# Side-chain swaps in a minibinder against a stress-response A/B barrel protein

The target was a stress-response A/B barrel domain-containing protein from Mycobacteriaceae, and the sequence used may represent one domain of it.

Target sequence: MIISAQRFSFKPGVAENDKRRALASVAALAEAEPVAFAVVGEDLGDPADGFTHGFSIGLADLGALERYFDDPLHAAADRALLPLLQKTVGTGLSDDDDPDLRSKIIELHQRRADRDPEYLALLTAIPEIALLHETRLER

Starting binder: MKRPLPVLRPAPGSEPSPALRAEGYRTMLELMQELAQDLDDDLFSDNAEIVVLVADDGITVEYEGRVIATYTP

Predicted complex (target, then binder):
């Protein structure tokens, strides 16, 4: 199982109705074929980290992750959510013991960037992004 | 302990082109691949910030506020 999790914040001045619609589009990812579960809601971490919301997506394997990148519900959620974001930080968790799993996930992101210029334009318009980033708070 | 992954953002005061932003993202992914492959990256501390900055005229990689690489299109 691969869990893809995101912590994010909205740009100043985003209307509450736009936030609700974007969050509903993320919640609808639970209906996408490759998605085992989707959870979206308020971020429960330290408010000083600067995040307000987050989501977690469950995927059975790398094949499911690749199909998720091409899923039309995912494309719809990206169009609704990404233009509203000030920053997003992604993390991953997996019980797969493949020592190359992290490199293979990054390769799928590289392939997505090559195949989907509309997504890449939406993503890179976000002021601050990280993928597979772990929270760097006190250790 | 895993090494920190880079963060991508525009340099302060910059409005980089969509093409340069895309190149910055590809640079970030390439750096993530280097870190994921465990290529002699003991030079980075585990809690250090790595930032890929997209300026109007190029891309810089900073490690804890110091420039360690530059790319000019």
């Amino acid at each position: 199982m691969i869990i893809s999790a995101q912590r994010f914040s909205f740009k100043p001045g985003v209307a509450e109705n736009d936030k609700r619609r974007a969050l509903a589009s993320v919640a609808a990812l639970a209906e996408a074929e490759p998605v085992a579960f989707a959870v979206v809601g308020e971020d429960l971490g330290d408010p000083a980290d600067g995040f307000t919301h987050g989501f977690s997506i469950g995927l059975a394997d790398l094949g499911a992750l690749e199909r998720y990148f091409d899923d039309p519900l995912h494309a719809a959620a990206d169009r609704a959510l990404l233009p509203l974001l000030q920053k997003t930080v992604g993390t991953g968790l997996s019980d797969d013991d493949d020592p190359d799993l992290r490199s293979k996930i990054i390769e799928l992101h590289q392939r997505r960037a090559d195949r989907d210029p509309e997504y890449l334009a939406l993503l890179t318009a976000i002021p601050e992004i990280a993928l597979l980033h772990e929270t760097r708070l006190e250790r | 302990m895993k090494r920190p992954l880079p963060v991508l953002r525009p340099a302060p005061g910059s409005e980089p082109s969509p093409a340069l932003r895309a190149e910055g993202y590809r640079t970030m992914l390439e750096l993530m691949q280097e870190l994921a492959q465990d290529l002699d990256d003991d030079l980075f501390s585990d809690n250090a910030e790595i930032v890929v900055l997209v300026a109007d005229d190029g891309i810089t990689v900073e490690y804890e506020g110091r420039v360690i690489a530059t790319y000019t299109p």

The site combined a helical surface, running from Arg102 to Thr124, with a strand from Glu128 to Glu134. The 73-residue minibinder laid its first strand beside that target strand and its first helix across the helical surface. Below, residues numbered 99 or higher belong to the target, and all others to the binder.

Every structure and every change in binding described here was computed, and none was measured. Each mutant was compared with the parent, meaning the best design up to that point.

## A36N

The A36N swap was predicted to be helpful. Ala36, in the binder's helix, had rested against the target's Arg102, and asparagine kept that contact. A polar amide may suit a charged neighbor better than a methyl group does, although no new interaction accounted for the gain. This mutant became the parent.

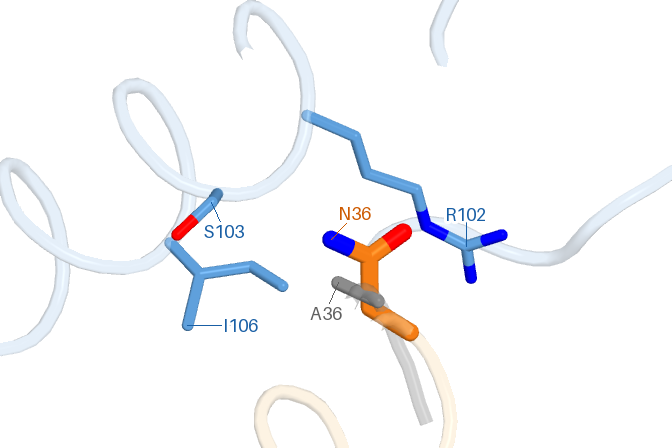
A36N is shown near Arg102, Ser103 and Ile106, with the old side chain gray, the new one orange and the target's residues blue. Only one of the repeated predictions is pictured each time, with dashes for its possible hydrogen bonds; the discussion ignores those that don't recur across predictions.

## V7F/L8I/L29I/Q33M

These swaps brought a large predicted loss, and the mutant could not be placed reliably on the target. In the parent's strand, Val7 touched Glu128, while Leu8 met Ile129 through both its side chain and a backbone hydrogen bond. In the helix, Leu29 lay against His109 and Gln110, and Gln33 hydrogen-bonded to Ser103. Both halves of the interface were altered, so no single swap could be blamed.

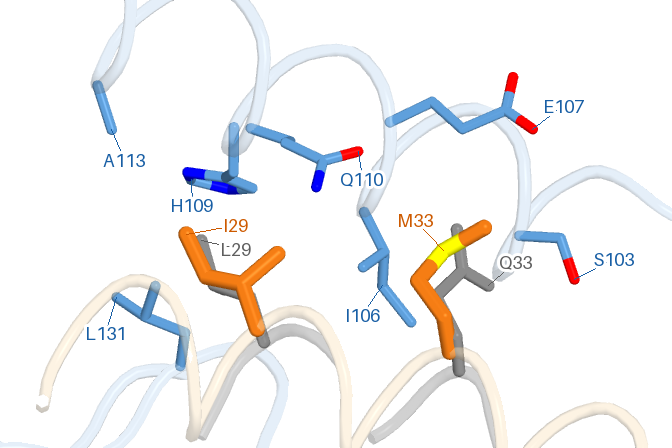
Q33M and L29I are shown with target residues including Ser103, Ile106, His109 and Gln110.

## K2L/P6D/L8Y/L29P

This mutant ranked far worse and had no dependable binding geometry. Lys2 and Pro6 had offered little contact, but Leu8 and Leu29 both sat in the interface. Proline lacks the backbone NH that a helix needs, so it may have distorted the helix at position 29, while tyrosine may have fitted poorly beside Ile129.

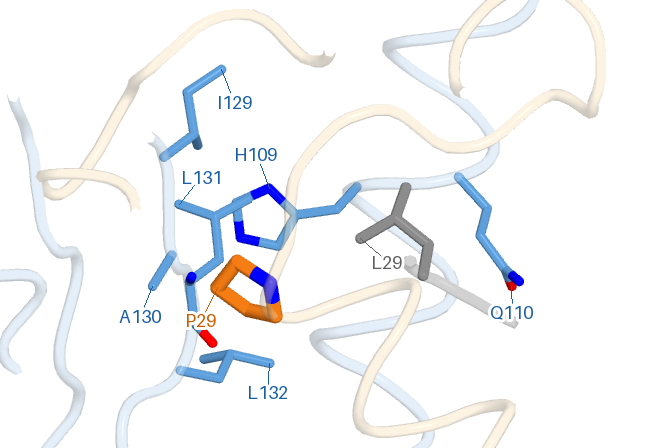
L29P is shown near His109 and Gln110, with the mutant laid onto the parent's pose.

## P6Y/R9I/P10V/N36R

Together these swaps were predicted to be harmless but no improvement, and the parent was kept. The binder shifted, forming backbone hydrogen bonds from Tyr6 to Leu131 and from Pro4 to His133. Ile9, like the arginine before it, only brushed the target, and Val10 loosened the contact with Pro127. Arg36 bonded to the backbone of Pro99 but brought a positive charge close to Arg102. Gains and losses may have canceled.

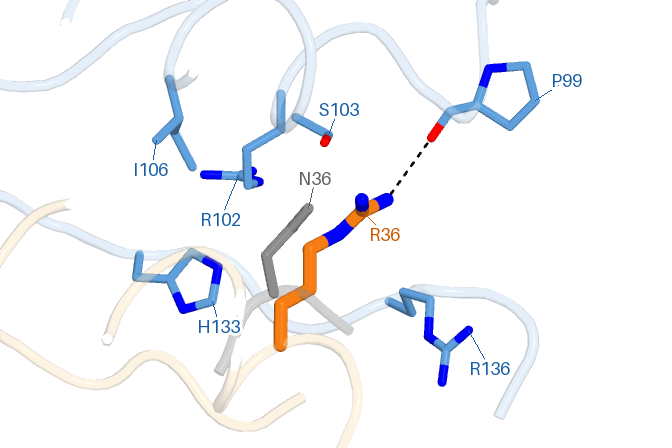
N36R is shown with target residues including Pro99, Arg102 and His133.

## Q33R

The predicted effect of Q33R was negative. Gln33, in the helix, had hydrogen-bonded to the side chain and backbone of Ser103 and nestled against Ile106. Arginine gave up those bonds and only grazed Ile106 and Gln110. New bonds from Glu30 to Gln110 and from Asn36 to Ser103 did not compensate, which suggested that the length and amide group of glutamine suited this spot.

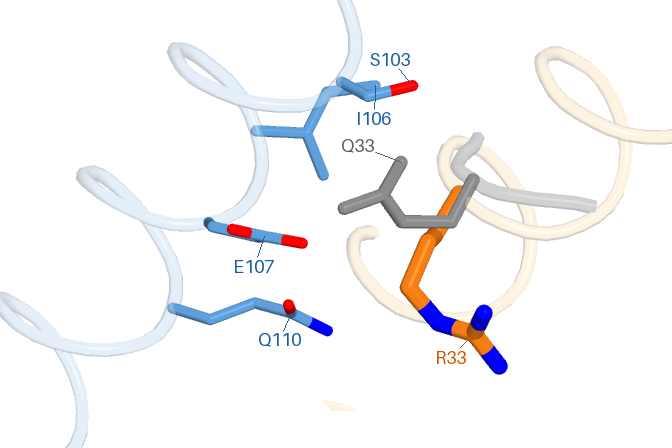
Q33R is shown among Ser103, Ile106, Glu107 and Gln110.

## R3Q/P10E/R26Y/M32F

This combination ranked worse, despite several added contacts. Gln3 removed a positive charge near Arg102, Glu10 made a backbone bond to Pro127, and Phe32 reached His133 as well as the residues methionine had touched. Tyr26 hydrogen-bonded to Asp114 but gave up the salt bridge of Arg26. That lost charge pair was a possible cause, though it was not tested alone.

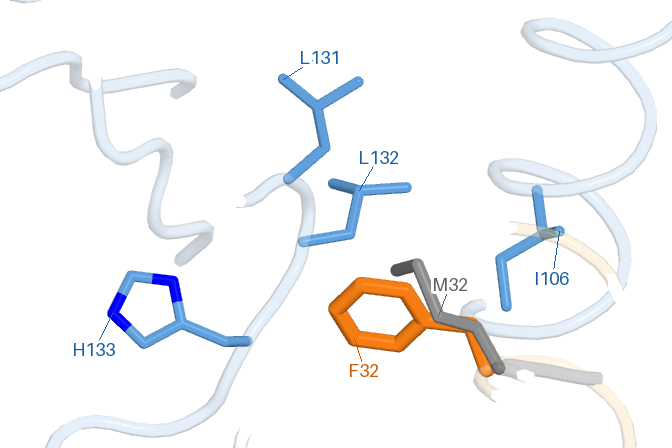
M32F is shown with Ile106, Leu131, Leu132 and His133.

## P4F

P4F left predicted binding about the same. Pro4 had made no steady contact, whereas Phe4 touched Thr135 and formed a backbone bond with His133, and the binder's Lys2 paired with Thr135. Elsewhere, contacts from Leu5 to His133, Pro10 to Pro127 and Tyr25 to Leu131 disappeared, perhaps offsetting the longer strand pairing. The parent stayed.

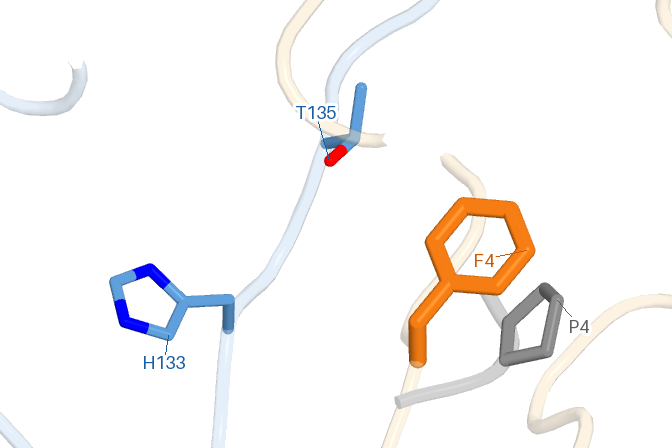
P4F is shown beside His133 and Thr135.

## R3S/A22Q/M32A/Q37D

The predicted effect of this set was neutral, and it was not kept. In the helix, Gln22 added Thr124 to alanine's contact with Leu120, while Ala32 withdrew from most of methionine's packing against Ile106, Leu131 and Leu132. Neither Ser3 nor Asp37 engaged the target steadily. The methionine appeared dispensable, at least in this company.

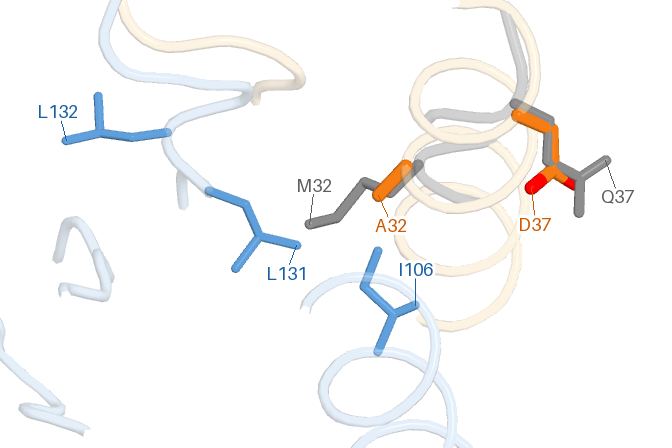
M32A and Q37D are shown with Ile106, Leu131 and Leu132.

## L8A

Shortening Leu8 to alanine produced a predicted loss. Leucine had lain against the target's Ile129, but alanine scarcely reached it, and the backbone hydrogen bond vanished too. This single swap suggested that hydrophobic contact between side chains helped hold the two strands together.

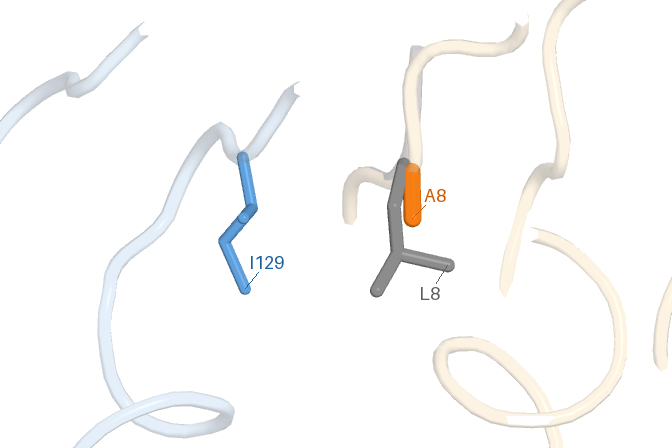
L8A is shown opposite Ile129.

## K2P/P6E/L8E/D41F

These swaps were predicted to be very harmful, and no convincing complex emerged. Of the residues replaced, only Leu8 had been firmly engaged. Glutamate there would put a charge against the nonpolar Ile129, a plausible cause of the loss, although the other swaps may have contributed.

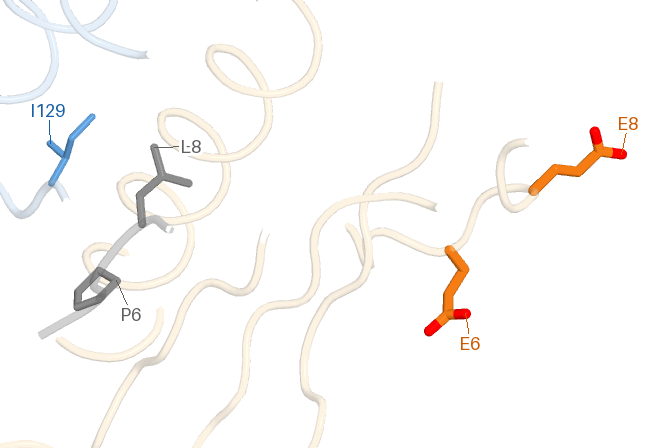
L8E and P6E are shown with Ile129, the mutant having been laid onto the parent's pose.

## A22V

The A22V mutant ranked worse. Valine touched Leu120 just as alanine had, while the strand lost contacts from Leu5 to His133 and from Pro10 to Pro127. The local contacts did not explain the result, though a side chain branched at its beta carbon, like valine, is generally less comfortable in a helix.

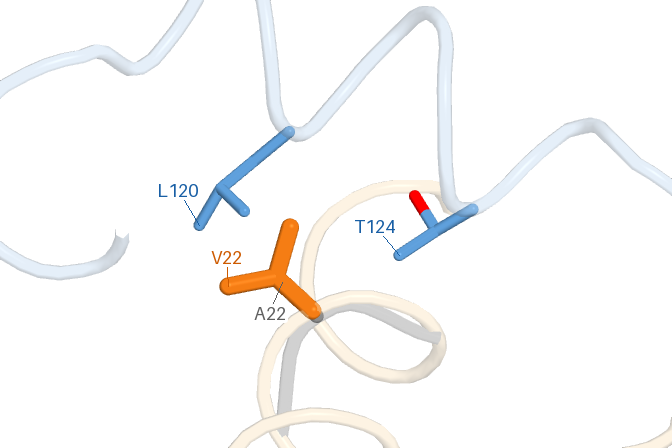
A22V is shown near Leu120 and Thr124.

## P4F/P6I/V7T/M28F

This group gave a predicted gain and became the parent. Backbone bonds now joined Lys2 to Thr135, Phe4 to His133 and Ile6 to Leu131. Thr7 added Ala130 to valine's contact with Glu128, and Phe28, in the helix, lay against Ala130 where methionine had met Leu131.

Replacing prolines frees backbone NH groups, and isoleucine and threonine both favor strands, so better pairing was a reasonable explanation. P4F alone had been neutral, so the gain seemed to need at least one of its companions.

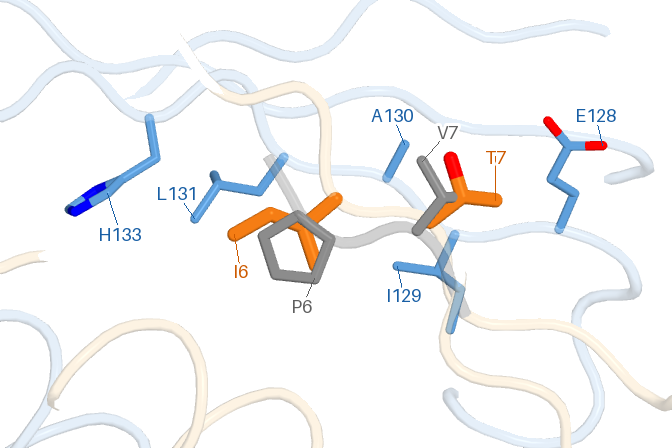
V7T and P6I are shown along the target strand, including Glu128, Ala130 and Leu131.

## A22Q/M32A/N36D/L43R

The predicted effect of these swaps was positive, and all were carried into the next parent. Asp36 formed a salt bridge with Arg102, which asparagine had only touched. Gln22 again reached Leu120 and Thr124, Ala32 made only light contact, and Phe28 gained Leu131. Arg43, in a loop, had no steady partner. Since A22Q and M32A had appeared in a neutral mutant, the salt bridge was an attractive explanation, but it was not isolated.

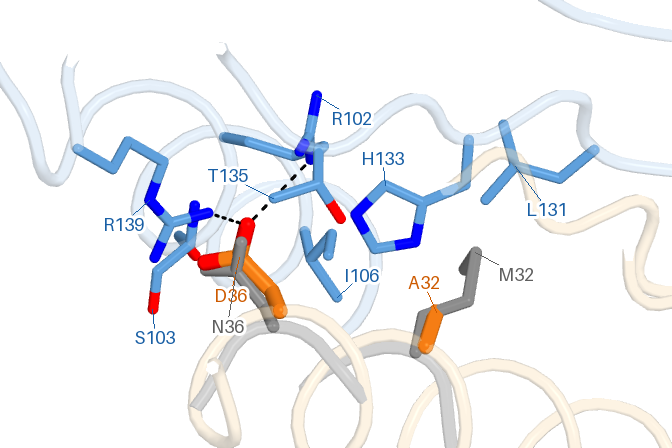
N36D and M32A are shown with target residues including Arg102, Ile106 and Leu131.

## L8N/R9Y/Y25I/D36Y

A large predicted loss followed these swaps. Asn8 kept the backbone bond to Ile129 but not the side-chain packing, while Tyr9 preserved the contact with Glu128. In the helix, Ile25 retained Leu120 and Leu123 but lost Ala113 and Thr124, which the larger tyrosine had covered. Tyr36 spread onto Ile106 and His133 at the cost of the salt bridge. Several of these changes could have contributed.

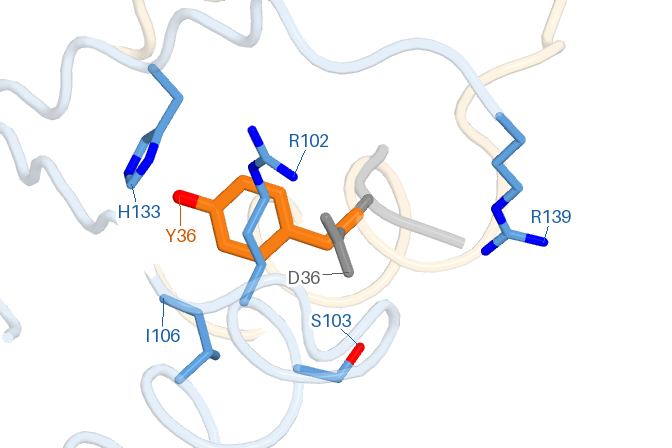
D36Y is shown with target residues including Arg102, Ile106 and His133.

## K2Y/L8R/Q22R/L35Q

This mutant ranked far below the parent. Arg8 kept the backbone pairing and bonded to the backbones of Thr124 and Ile126, but its side chain no longer lay against Ile129. Arg22 lost Thr124, Tyr2 remained paired with Thr135, and Gln35, like leucine, had no steady contact. The result was consistent with polar bonds being a poor substitute for the packing of Leu8.

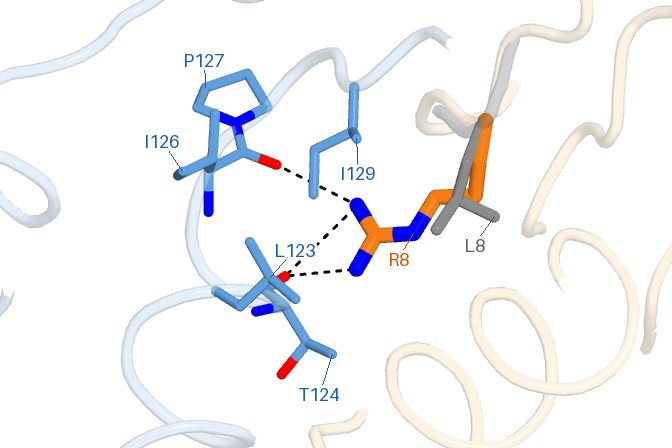
L8R is shown with target residues including Thr124, Ile126 and Ile129.

## R3Y/R21Q/Q33L/L35T

These swaps were predicted to be harmful. Tyr3 touched Leu132 but surrendered the salt bridge that Arg3 made with Glu134 in this parent, and Gln21 drew back from Thr124. Leu33 fitted against Ser103, Ile106 and Glu107, yet its side chain could not form glutamine's hydrogen bonds. A new bond from Thr35 to His133 was apparently not enough in exchange.

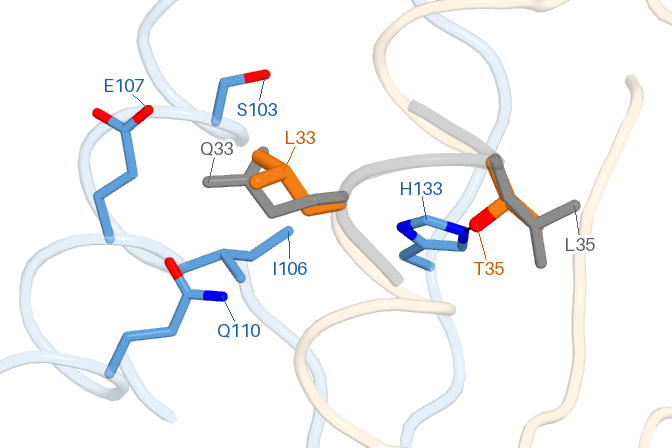
Q33L and L35T are shown with target residues including Ser103, Ile106 and His133.

## D38P

D38P resulted in a predicted loss. Neither residue at this loop position touched the target steadily, and the strand even gained contacts with Ala130 and His133. The interface offered no explanation, although proline may have strained the loop following the helix.

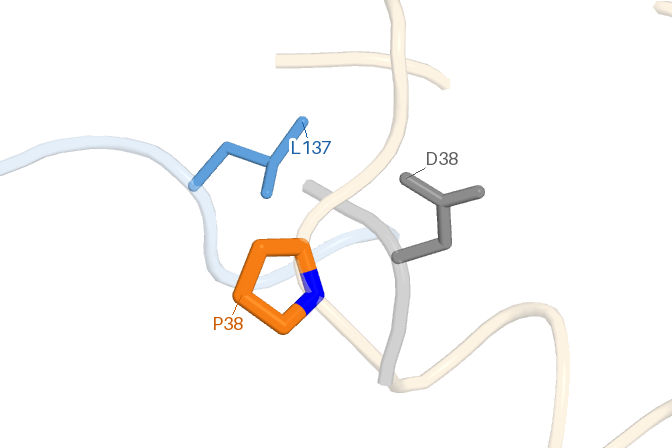
D38P is shown with the target's Leu137.

## The final design

The best design was the A22Q/M32A/N36D/L43R mutant, which differed from the start by P4F/P6I/V7T/A22Q/M28F/M32A/A36D/L43R. It ranked far better than the starting binder, and its interface was predicted with confidence.

Final sequence: MKRFLITLRPAPGSEPSPALRQEGYRTFLELAQELDQDLDDDRFSDNAEIVVLVADDGITVEYEGRVIATYTP

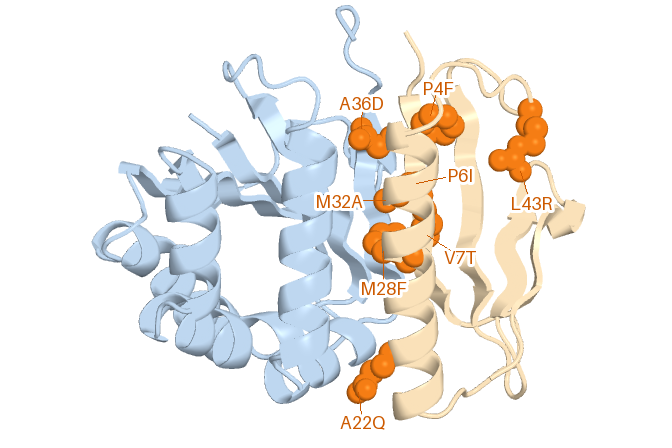
The final complex is shown with the target pale blue, the binder pale orange and the side chains that differ from the start as orange spheres.

## What this target wants from a binder

The predictions favored a binder strand that paired through positions 2, 4, 6 and 8 with the target's Thr135, His133, Leu131 and Ile129, preferably with strand-forming residues in place of prolines at 4 and 6. Leucine was favored at position 8, against Ile129. Every mutant that replaced it ranked worse, although only alanine was tested alone.

In the binder's helix, the predictions favored glutamine at 33 to hydrogen-bond with Ser103, and a small polar or acidic residue at 36, facing Arg102. With less direct support, they favored aromatic rings at 25 and 28, leucine at 29, and arginines at 3 and 26 to meet Glu134 and Asp114. Position 32 tolerated alanine, and position 22 tolerated glutamine.

The swaps to avoid, by the same predictions, were small or polar residues at 8, arginine at 33, valine at 22, and proline at 38 and probably at 29. Added contacts did not reliably improve a design when they came at the expense of existing packing, hydrogen bonds or salt bridges.